Scientist: The target is a RidA family protein from Alteromonadaceae, and the site is a mostly helical surface. The binder is a nanobody, numbered sequentially rather than by an antibody scheme.

Target: MATDIIYTIKAPSPGGHYVQALKHEGLLYISGQLSFPPEGPTSLNDNFTEQAAQAFENVGAVLNEAGLDFSHILQLRAYIVGIENWPAFDQVCAQYLQEYKPARAVVPVPTLHYGCMVELEAVARVISTK

Starting nanobody: QVQLQESGGGLVQAGGSLRLSCAASGNLSNFFFVGWYRQAPGKEREFVAGIFFRGLKNYADSVKGRFTISRDNAKNTVYLQMNSLKPEDTAVYYCAVKALGTKYGSDSPYYWGQGTQVTVSS

Folding the sequences together gives this model.
């Protein structure tokens, strides 16, 4: 029943009424990570592949703060601007997750906050420690 | 083609520090991943620390809080600062890089340095 809040300065700070992630009952629930770096949305890269990489690394930073890595992801939900970017997204996803294949959805959306082209949310398995 | 050269290994007392360097012949900012691995005699090569394309850093649990990875893209060099060294850190340390993938499903090879010996005496 204990719920732990996860926060790291190595991922973008929450800009609204949410946390970066919550750990509860053996799972880590990661809030949507947009595609700008921790410095903020004014540092947004205009290249889709670099934005996808940044969104993954934001998720990775939150995972690392919880003592996890990409191999612990069970479910990945991706929101992308432009369905034509699906192949590029899949390539970046494969590069970060390697042999670890999550349950996944990739959904095209009209826009994302700050002009971002990628947002990722995830659920990860927590490995118990004493 | 990429060539990597490690330096900074040596003999050090337990509790001491070393700083490893890896100079790359290619542009480090063009790599998906750059990092350090180590191999002790009779053991498999294991991950130590690495930096991903956008700057995310990962560490093996056995070195968290003691080792710090960094890179200087202007000098094409990656560093491993090793503090509070223990005898079990004794190994040959290898610098490795992985290029960005260019095709769907394509996996890029790792490029490895020759290694530098680190020996931690008790």
């Amino acid at each position: 029943m204990a719920t732990d809040i996860i926060y790291t300065i190595k991922a973008p700070s929450p800009g609204g009424h949410y946390v970066q992630a919550l750990k509860h009952e053996g799972l880590l629930y990661i809030s949507g990570q947009l595609s700008f770096p921790p410095e903020g949305p004014t540092s947004l890269n205009d290249n889709f592949t670099e934005q996808a990489a940044q969104a993954f690394e934001n998720v990775g930073a939150v995972l690392n703060e919880a003592g996890l890595d990409f191999s612990h992801i069970l479910q990945l939900r991706a929101y992308i601007v432009g369905i034509e970017n699906w192949p590029a997204f899949d390539q970046v996803c494969a590069q970060y997750l390697q042999e670890y294949k999550p349950a996944r959805a990739v959904v095209p959306v009209p826009t994302l906050h700050y002009g971002c082209m990628v947002e990722l949310e995830a659920v990860a398995r927590v490995i118990s420690t004493k | 083609q990429v060539q990597l050269q490690e330096s900074g290994g040596g003999l050090v007392q337990a509790g001491g520090s070393l700083r490893l360097s890896c100079a790359a012949s290619g542009n480090l900012s063009n790599f998906f991943f750059v990092g350090w691995y180590r191999q002790a005699p009779g053991k498999e090569r294991e991950f130590v620390a690495g930096i991903f394309f956008r700057g995310l850093k990962n560490y093996a649990d056995s070195v968290k809080g003691r080792f710090t990875i960094s890179r200087d893209n202007a000098k094409n060099t990656v560093y491993l600062q090793m503090n509070s060294l223990k005898p079990e850190d004794t190994a040959v340390y290898y610098c490795a890089v992985k290029a960005l993938g260019t095709k769907y499903g394509s996996d890029s090879p790792y490029y490895w340095g020759q290694g530098t010996q680190v020996t931690v005496s008790s």

Colleague: All structures and binding effects here are computed, not measured. Each variant is built on the best design so far and compared with it.

Scientist: In the binder's CDR2, R54 forms a salt bridge with target E50, lies against A53, Q54 and E57, and hydrogen bonds to Q54 and, through its backbone, E57. What does R54F do?

Colleague: It is predicted to impair binding severely, and no reliable complex emerges. Phenylalanine has neither arginine's charge nor its side-chain hydrogen bonds, which probably matter on this acidic patch.

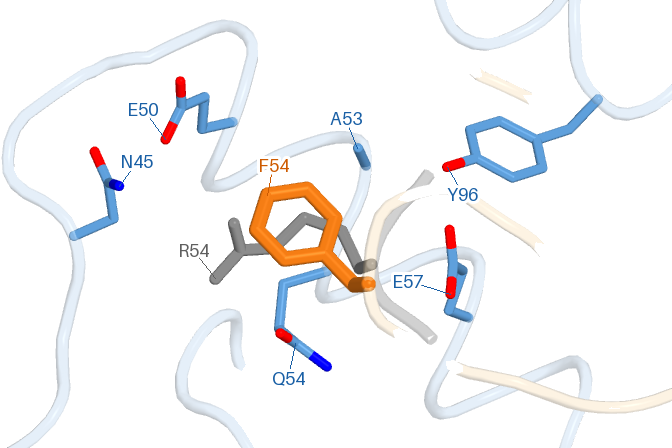
R54F overlaid on the earlier pose, with the old side chain gray, the new one orange, and target residues including E50, Q54 and E57 blue. Dashes in these pictures mark polar contacts in a single prediction; the text counts only contacts that most of the models share.

Scientist: Suppose R54F comes with a CDR3 mutation, as R54F/L100F? Binder L100 only grazes target Q95.

Colleague: The pair is computed to be strongly unfavorable. The nanobody's placement is again uncertain, plausibly because the arginine is missing.

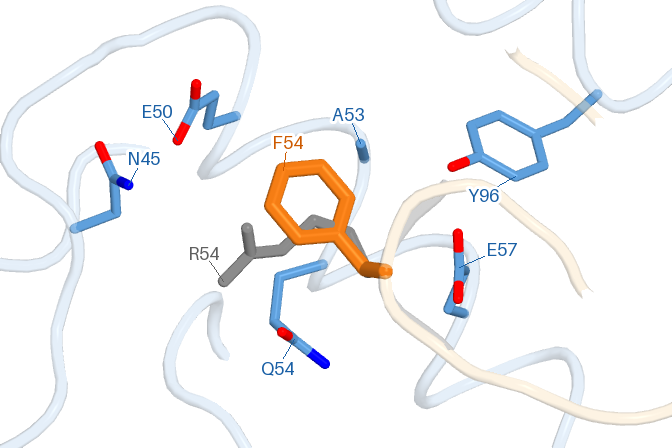
R54F overlaid on the earlier pose, near target E50, A53 and E57.

Scientist: And R54F/K103G/S108P? Binder K103 brushes target Q91, while S108 has no lasting contact.

Colleague: This is predicted to be highly deleterious, with no dependable binding mode. R54F is the common suspect, so we learn little about the other mutations.

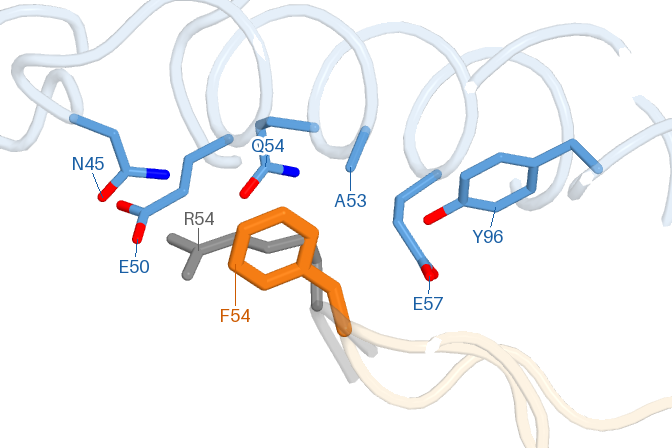
R54F with target E50, Q54 and E57.

Scientist: What about L100F alone, replacing the leucine at the edge of target Q95?

Colleague: It is predicted to improve binding and is carried forward. The ring rests against Q95, probably offering more contact surface than leucine does.

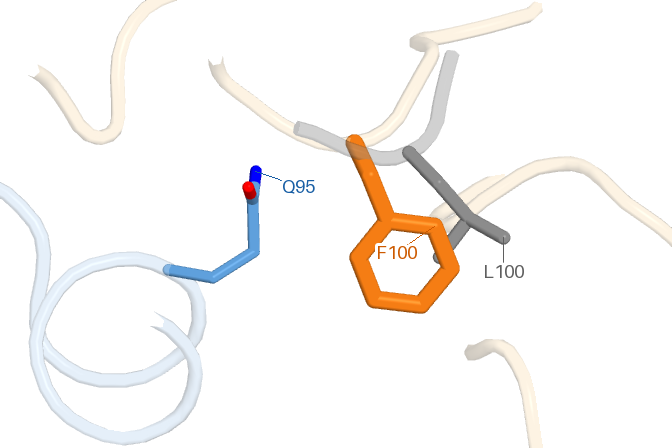
L100F beside target Q95.

Scientist: Binder L56 sits against target E57, G60, A61 and F70, with a backbone hydrogen bond to E57. How does changing it alongside R54 and K103, in R54Q/L56I/K103S, fare?

Colleague: That variant is computed to be very unfavorable and has no clear placement. Losing arginine's charge or reshaping the leucine could each be responsible.

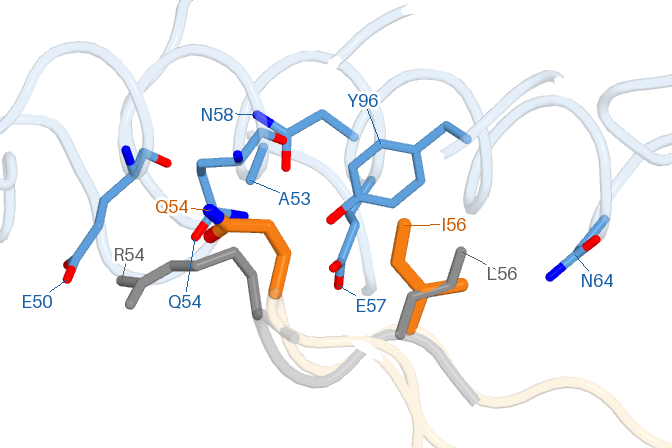
R54Q/L56I overlaid on the earlier pose, near target E50, E57 and N64.

Scientist: What of N30R/F52Y/S108P? Binder F52 contacts target E57 and Y96, whereas N30 and S108 have no regular partners.

Colleague: The combination is predicted to be beneficial and becomes the best design so far. Y52 additionally reaches target F70, P108 skims Q95, and R30 stays free. The backbones of binder K57 and A99 gain hydrogen bonds to target N64 and Q95, respectively, although R54 loses its E50 salt bridge and F100 its packing with Q95. The loops may settle better overall, but no single mutation can take the credit.

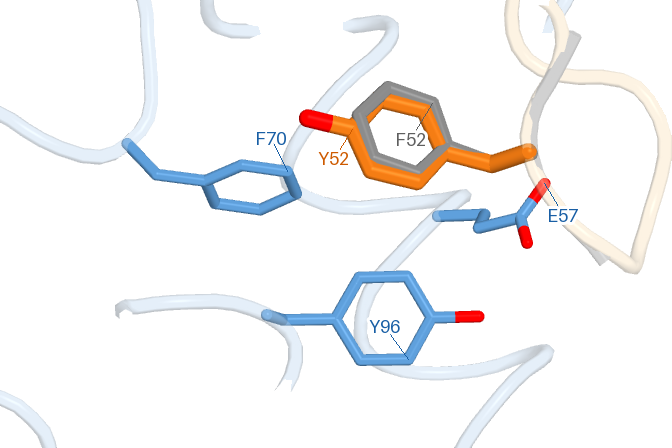
F52Y with target E57, F70 and Y96.

Scientist: Consider F32Y/F53I/L56M. Besides the leucine, it changes binder F32, which lies on target Q95 and Y96, and F53, which meets E50 and A53 and bonds to E57 through its backbone.

Colleague: Binding is predicted to be greatly impaired, with no trustworthy complex. Altering three packing side chains together may spoil the fit.

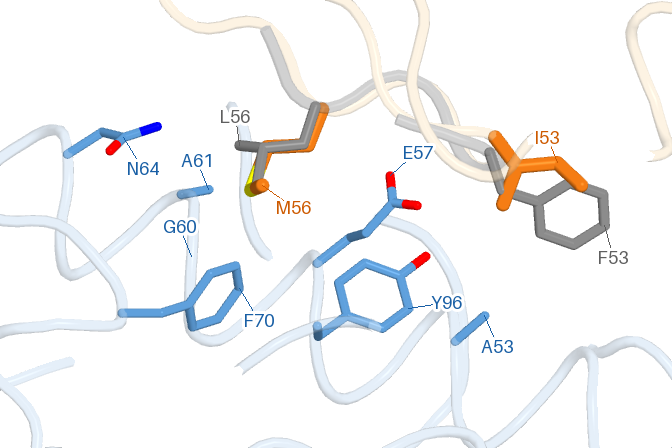
F53I/L56M with target A53, E57, A61 and F70.

Scientist: And F32V by itself, at that CDR1 contact with target Q95 and Y96?

Colleague: It is computed to be unfavorable. Valine still touches both, but binder G101 loses its backbone hydrogen bond to Q95. The larger ring may help hold CDR3 in position.

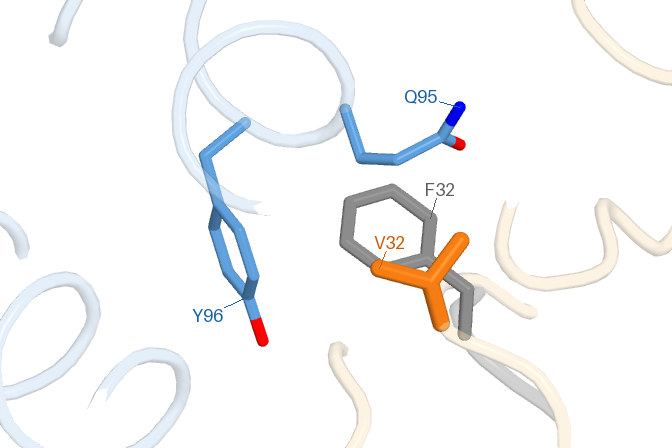
F32V beside target Q95 and Y96.

Scientist: What happens with K98Q/Y110T? Binder K98 lightly touches the target's Q95 and Q98, and Y110 makes no consistent contact.

Colleague: This pair is computed to be favorable, and both mutations are kept. The new glutamine only grazes Q95, and T110 has no steady partner. Elsewhere, binder F100 gains packing against target A53 and P108 against Q95. Binder R54 gives up its A53 contact and Q54 hydrogen bond, and binder N58 its bond to N64. The benefit may be indirect, through loop positioning.

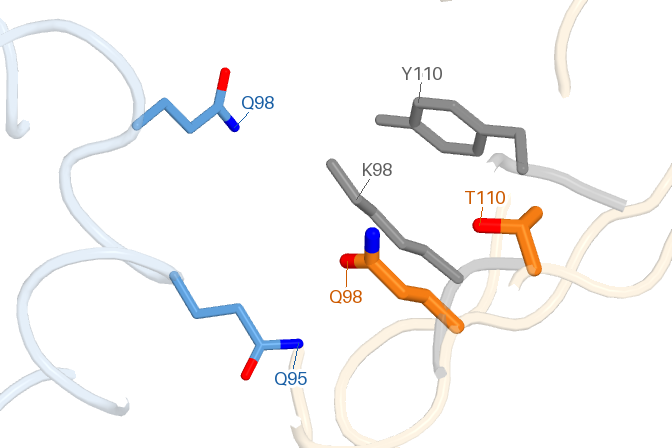
K98Q/Y110T with the target's Q95 and Q98.

Scientist: Binder F100 now lies against target T49 and A53, and the A99 backbone bonds to Q95. How about A99T/F100S?

Colleague: It is predicted to be strongly deleterious. T99 loses steady contact, S100 merely brushes Q95, and binder G101 and P108 lose their hold on Q95. R54 trades a salt bridge with target D46 for its original contacts. The small serine probably cannot replace the ring, though T99 may contribute.

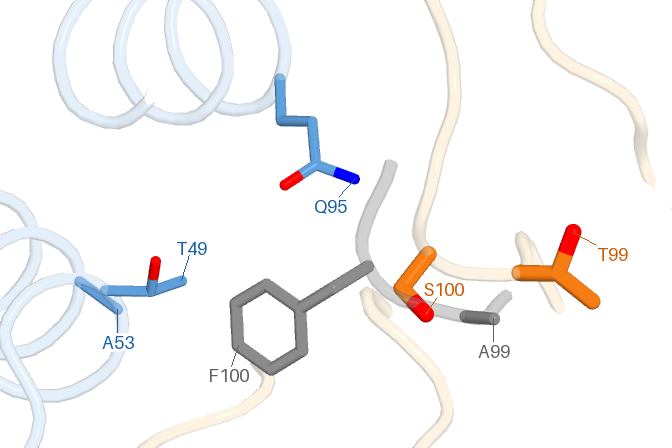
A99T/F100S with target T49, A53 and Q95.

Scientist: What about R54Y/L56I/G101S? Binder R54 pairs with target D46, L56 covers G60 and A61, and the G101 backbone bonds to Q95.

Colleague: Together they are predicted to impair binding sharply, leaving the placement unresolved. This fits a need for arginine, without isolating it.

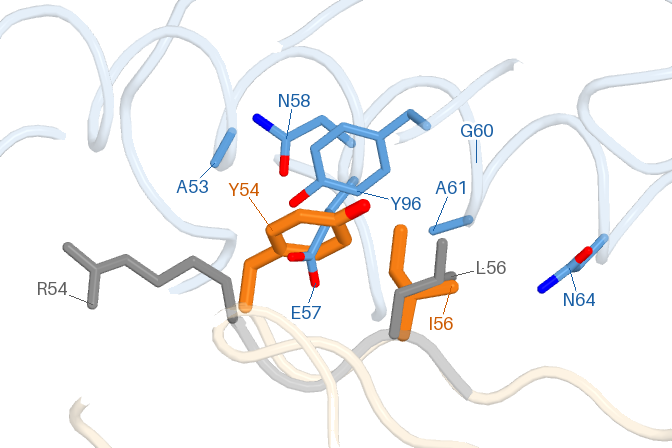
R54Y/L56I overlaid on the earlier pose, near target E57, G60 and A61.

Scientist: And Y52R/F53P/T102A? Binder Y52 rests on target E57 and Y96, F53 on E50 and A53, and T102 has no stable contact.

Colleague: The variant is computed to be highly unfavorable, and no convincing complex forms. Removing two rings probably costs packing, and proline may distort the backbone that meets E57.

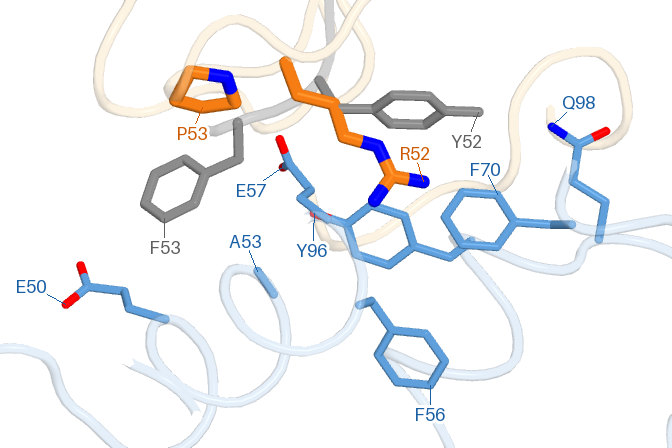
Y52R/F53P overlaid on the earlier pose, near target E50, E57 and Y96.

Scientist: F53D/K57F/F100Y changes both rings beside target A53, plus binder K57, whose backbone bonds to N64. What is predicted?

Colleague: A large deleterious effect is predicted, with no reliable arrangement. Target E50 and E57 could repel the aspartate, although the other mutations may also matter.

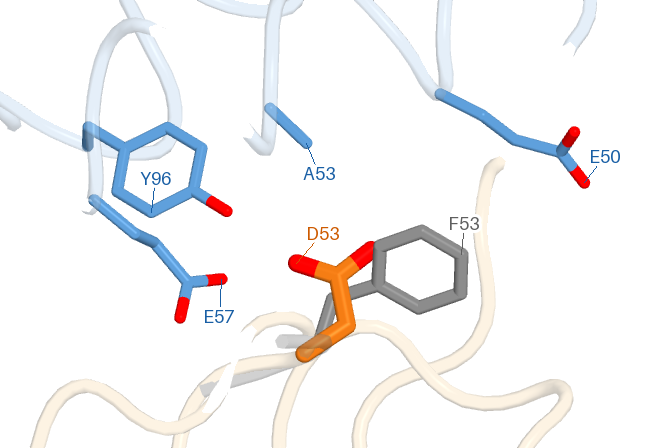
F53D overlaid on the earlier pose, near target E50, A53 and E57.

Scientist: How does K103R/Y104E compare? Binder K103 skims target Q91, and Y104 leans on D90.

Colleague: It is predicted to be roughly neutral and is not kept. R103 has no lasting contact and E104 just reaches target P87, suggesting that the D90 contact contributes little.

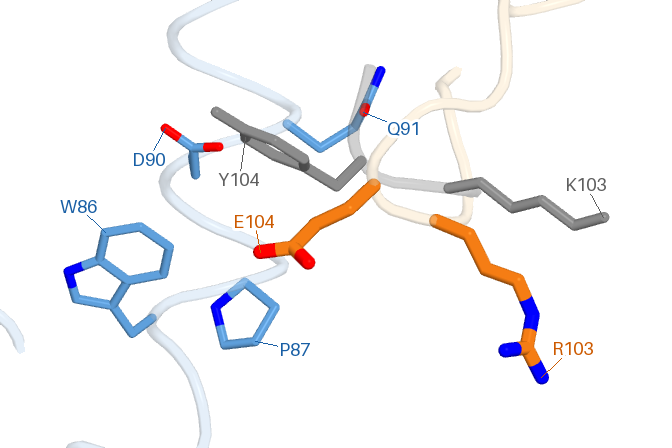
K103R/Y104E with target P87, D90 and Q91.

Scientist: What does L56V do alone, where the leucine meets target E57, G60, A61 and F70?

Colleague: It is predicted to impair binding severely, with no well-defined complex. Valine is shorter and branches closer to the backbone, so it probably fills this patch poorly. The isoleucine and methionine variants also fit a preference for leucine's shape, though they carry other mutations.

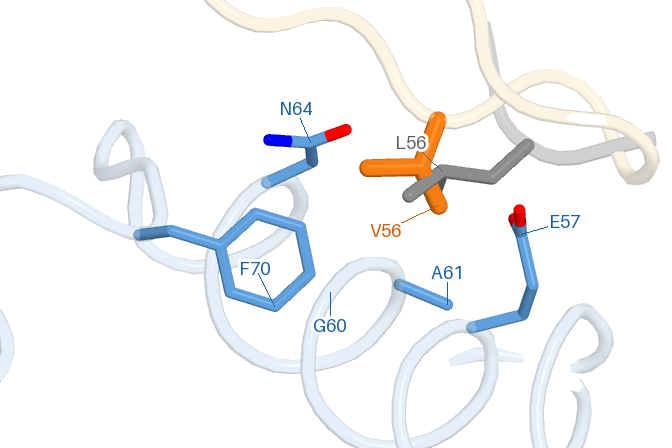
L56V with target E57, G60, A61 and F70.

Scientist: And K103L/Y104W/G105K? Binder K103 and G105 both graze target Q91, flanking Y104 on D90.

Colleague: Binding is computed to be essentially unchanged, so the best design so far stands. L103 settles against target P87, W104 has no steady partner, and K105 brushes Q91. This stretch seems tolerant of varied chemistry.

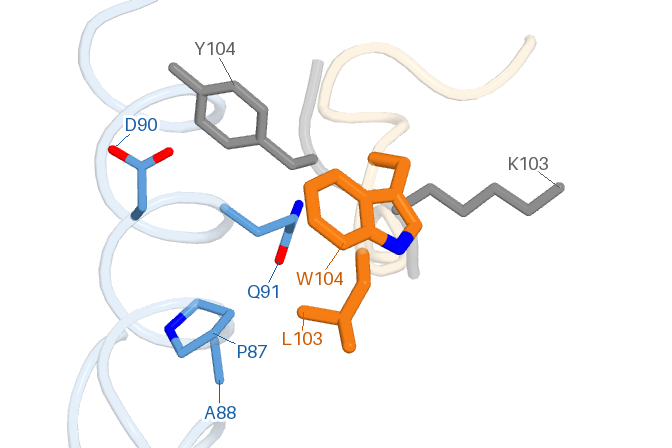
K103L/Y104W with target P87, D90 and Q91.

Scientist: What about A99D/F100L/G101L? Binder A99 and G101 make backbone bonds to target Q95, while F100 covers T49 and A53.

Colleague: That is computed to be strongly unfavorable. Both Q95 bonds survive, and L101 adds a backbone bond to Q91 and packing against Q91 and Q95. However, L100 only grazes Q95, and R54 switches from target D46 back to E50. As with the serine variant, losing the ring's contacts is a plausible cause, but it is not isolated.

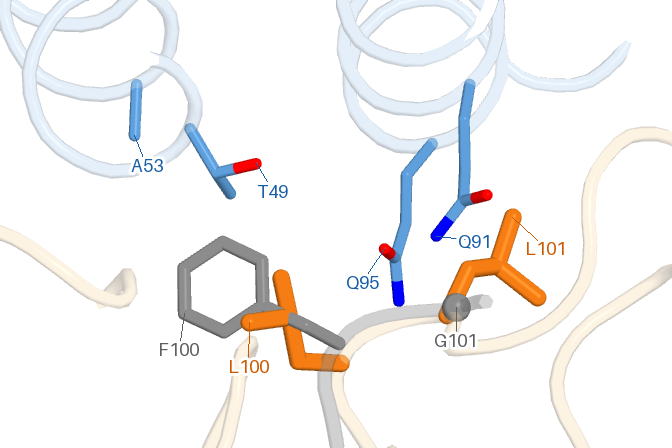
F100L/G101L with target T49, A53, Q91 and Q95.

Scientist: Which design is best overall?

Colleague: The one carrying N30R/F52Y/K98Q/L100F/S108P/Y110T. It is predicted to bind far better than the start, with a confidently modelled interface.

Its sequence: QVQLQESGGGLVQAGGSLRLSCAASGNLSRFFFVGWYRQAPGKEREFVAGIYFRGLKNYADSVKGRFTISRDNAKNTVYLQMNSLKPEDTAVYYCAVQAFGTKYGSDPPTYWGQGTQVTVSS

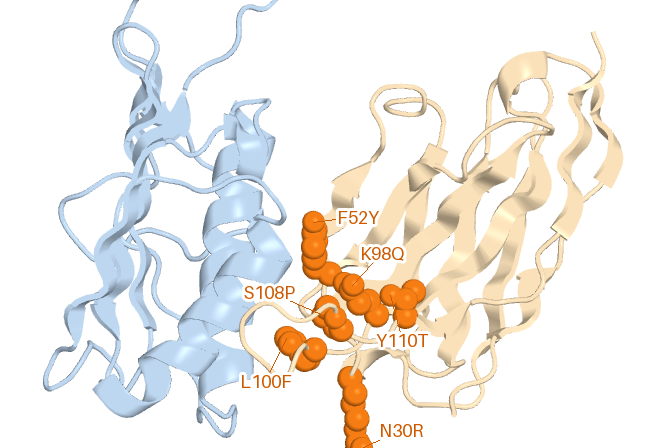
The whole final complex, with the target pale blue, the binder pale orange and the mutated side chains as orange spheres.

Scientist: So what does this target want from a binder?

Colleague: The predictions favor a CDR2 whose backbone, from positions 53 to 56, hydrogen bonds to target E57. Its preferred side chains are aromatics at 52 and 53, arginine at 54 near the target's acidic residues, and leucine at 56 over G60, A61 and F70.

They also favor binder phenylalanines at 32, against target Q95 and Y96, and at 100, against T49 and A53. Binder P108 and the backbones of A99 and G101 further engage Q95, while positions 103 to 105 appear permissive.

They argue against replacing R54 or shrinking L56 or F32 to valine. Less certainly, since those mutations come in combinations, they also discourage aspartate or proline at 53 and removing the ring at 100.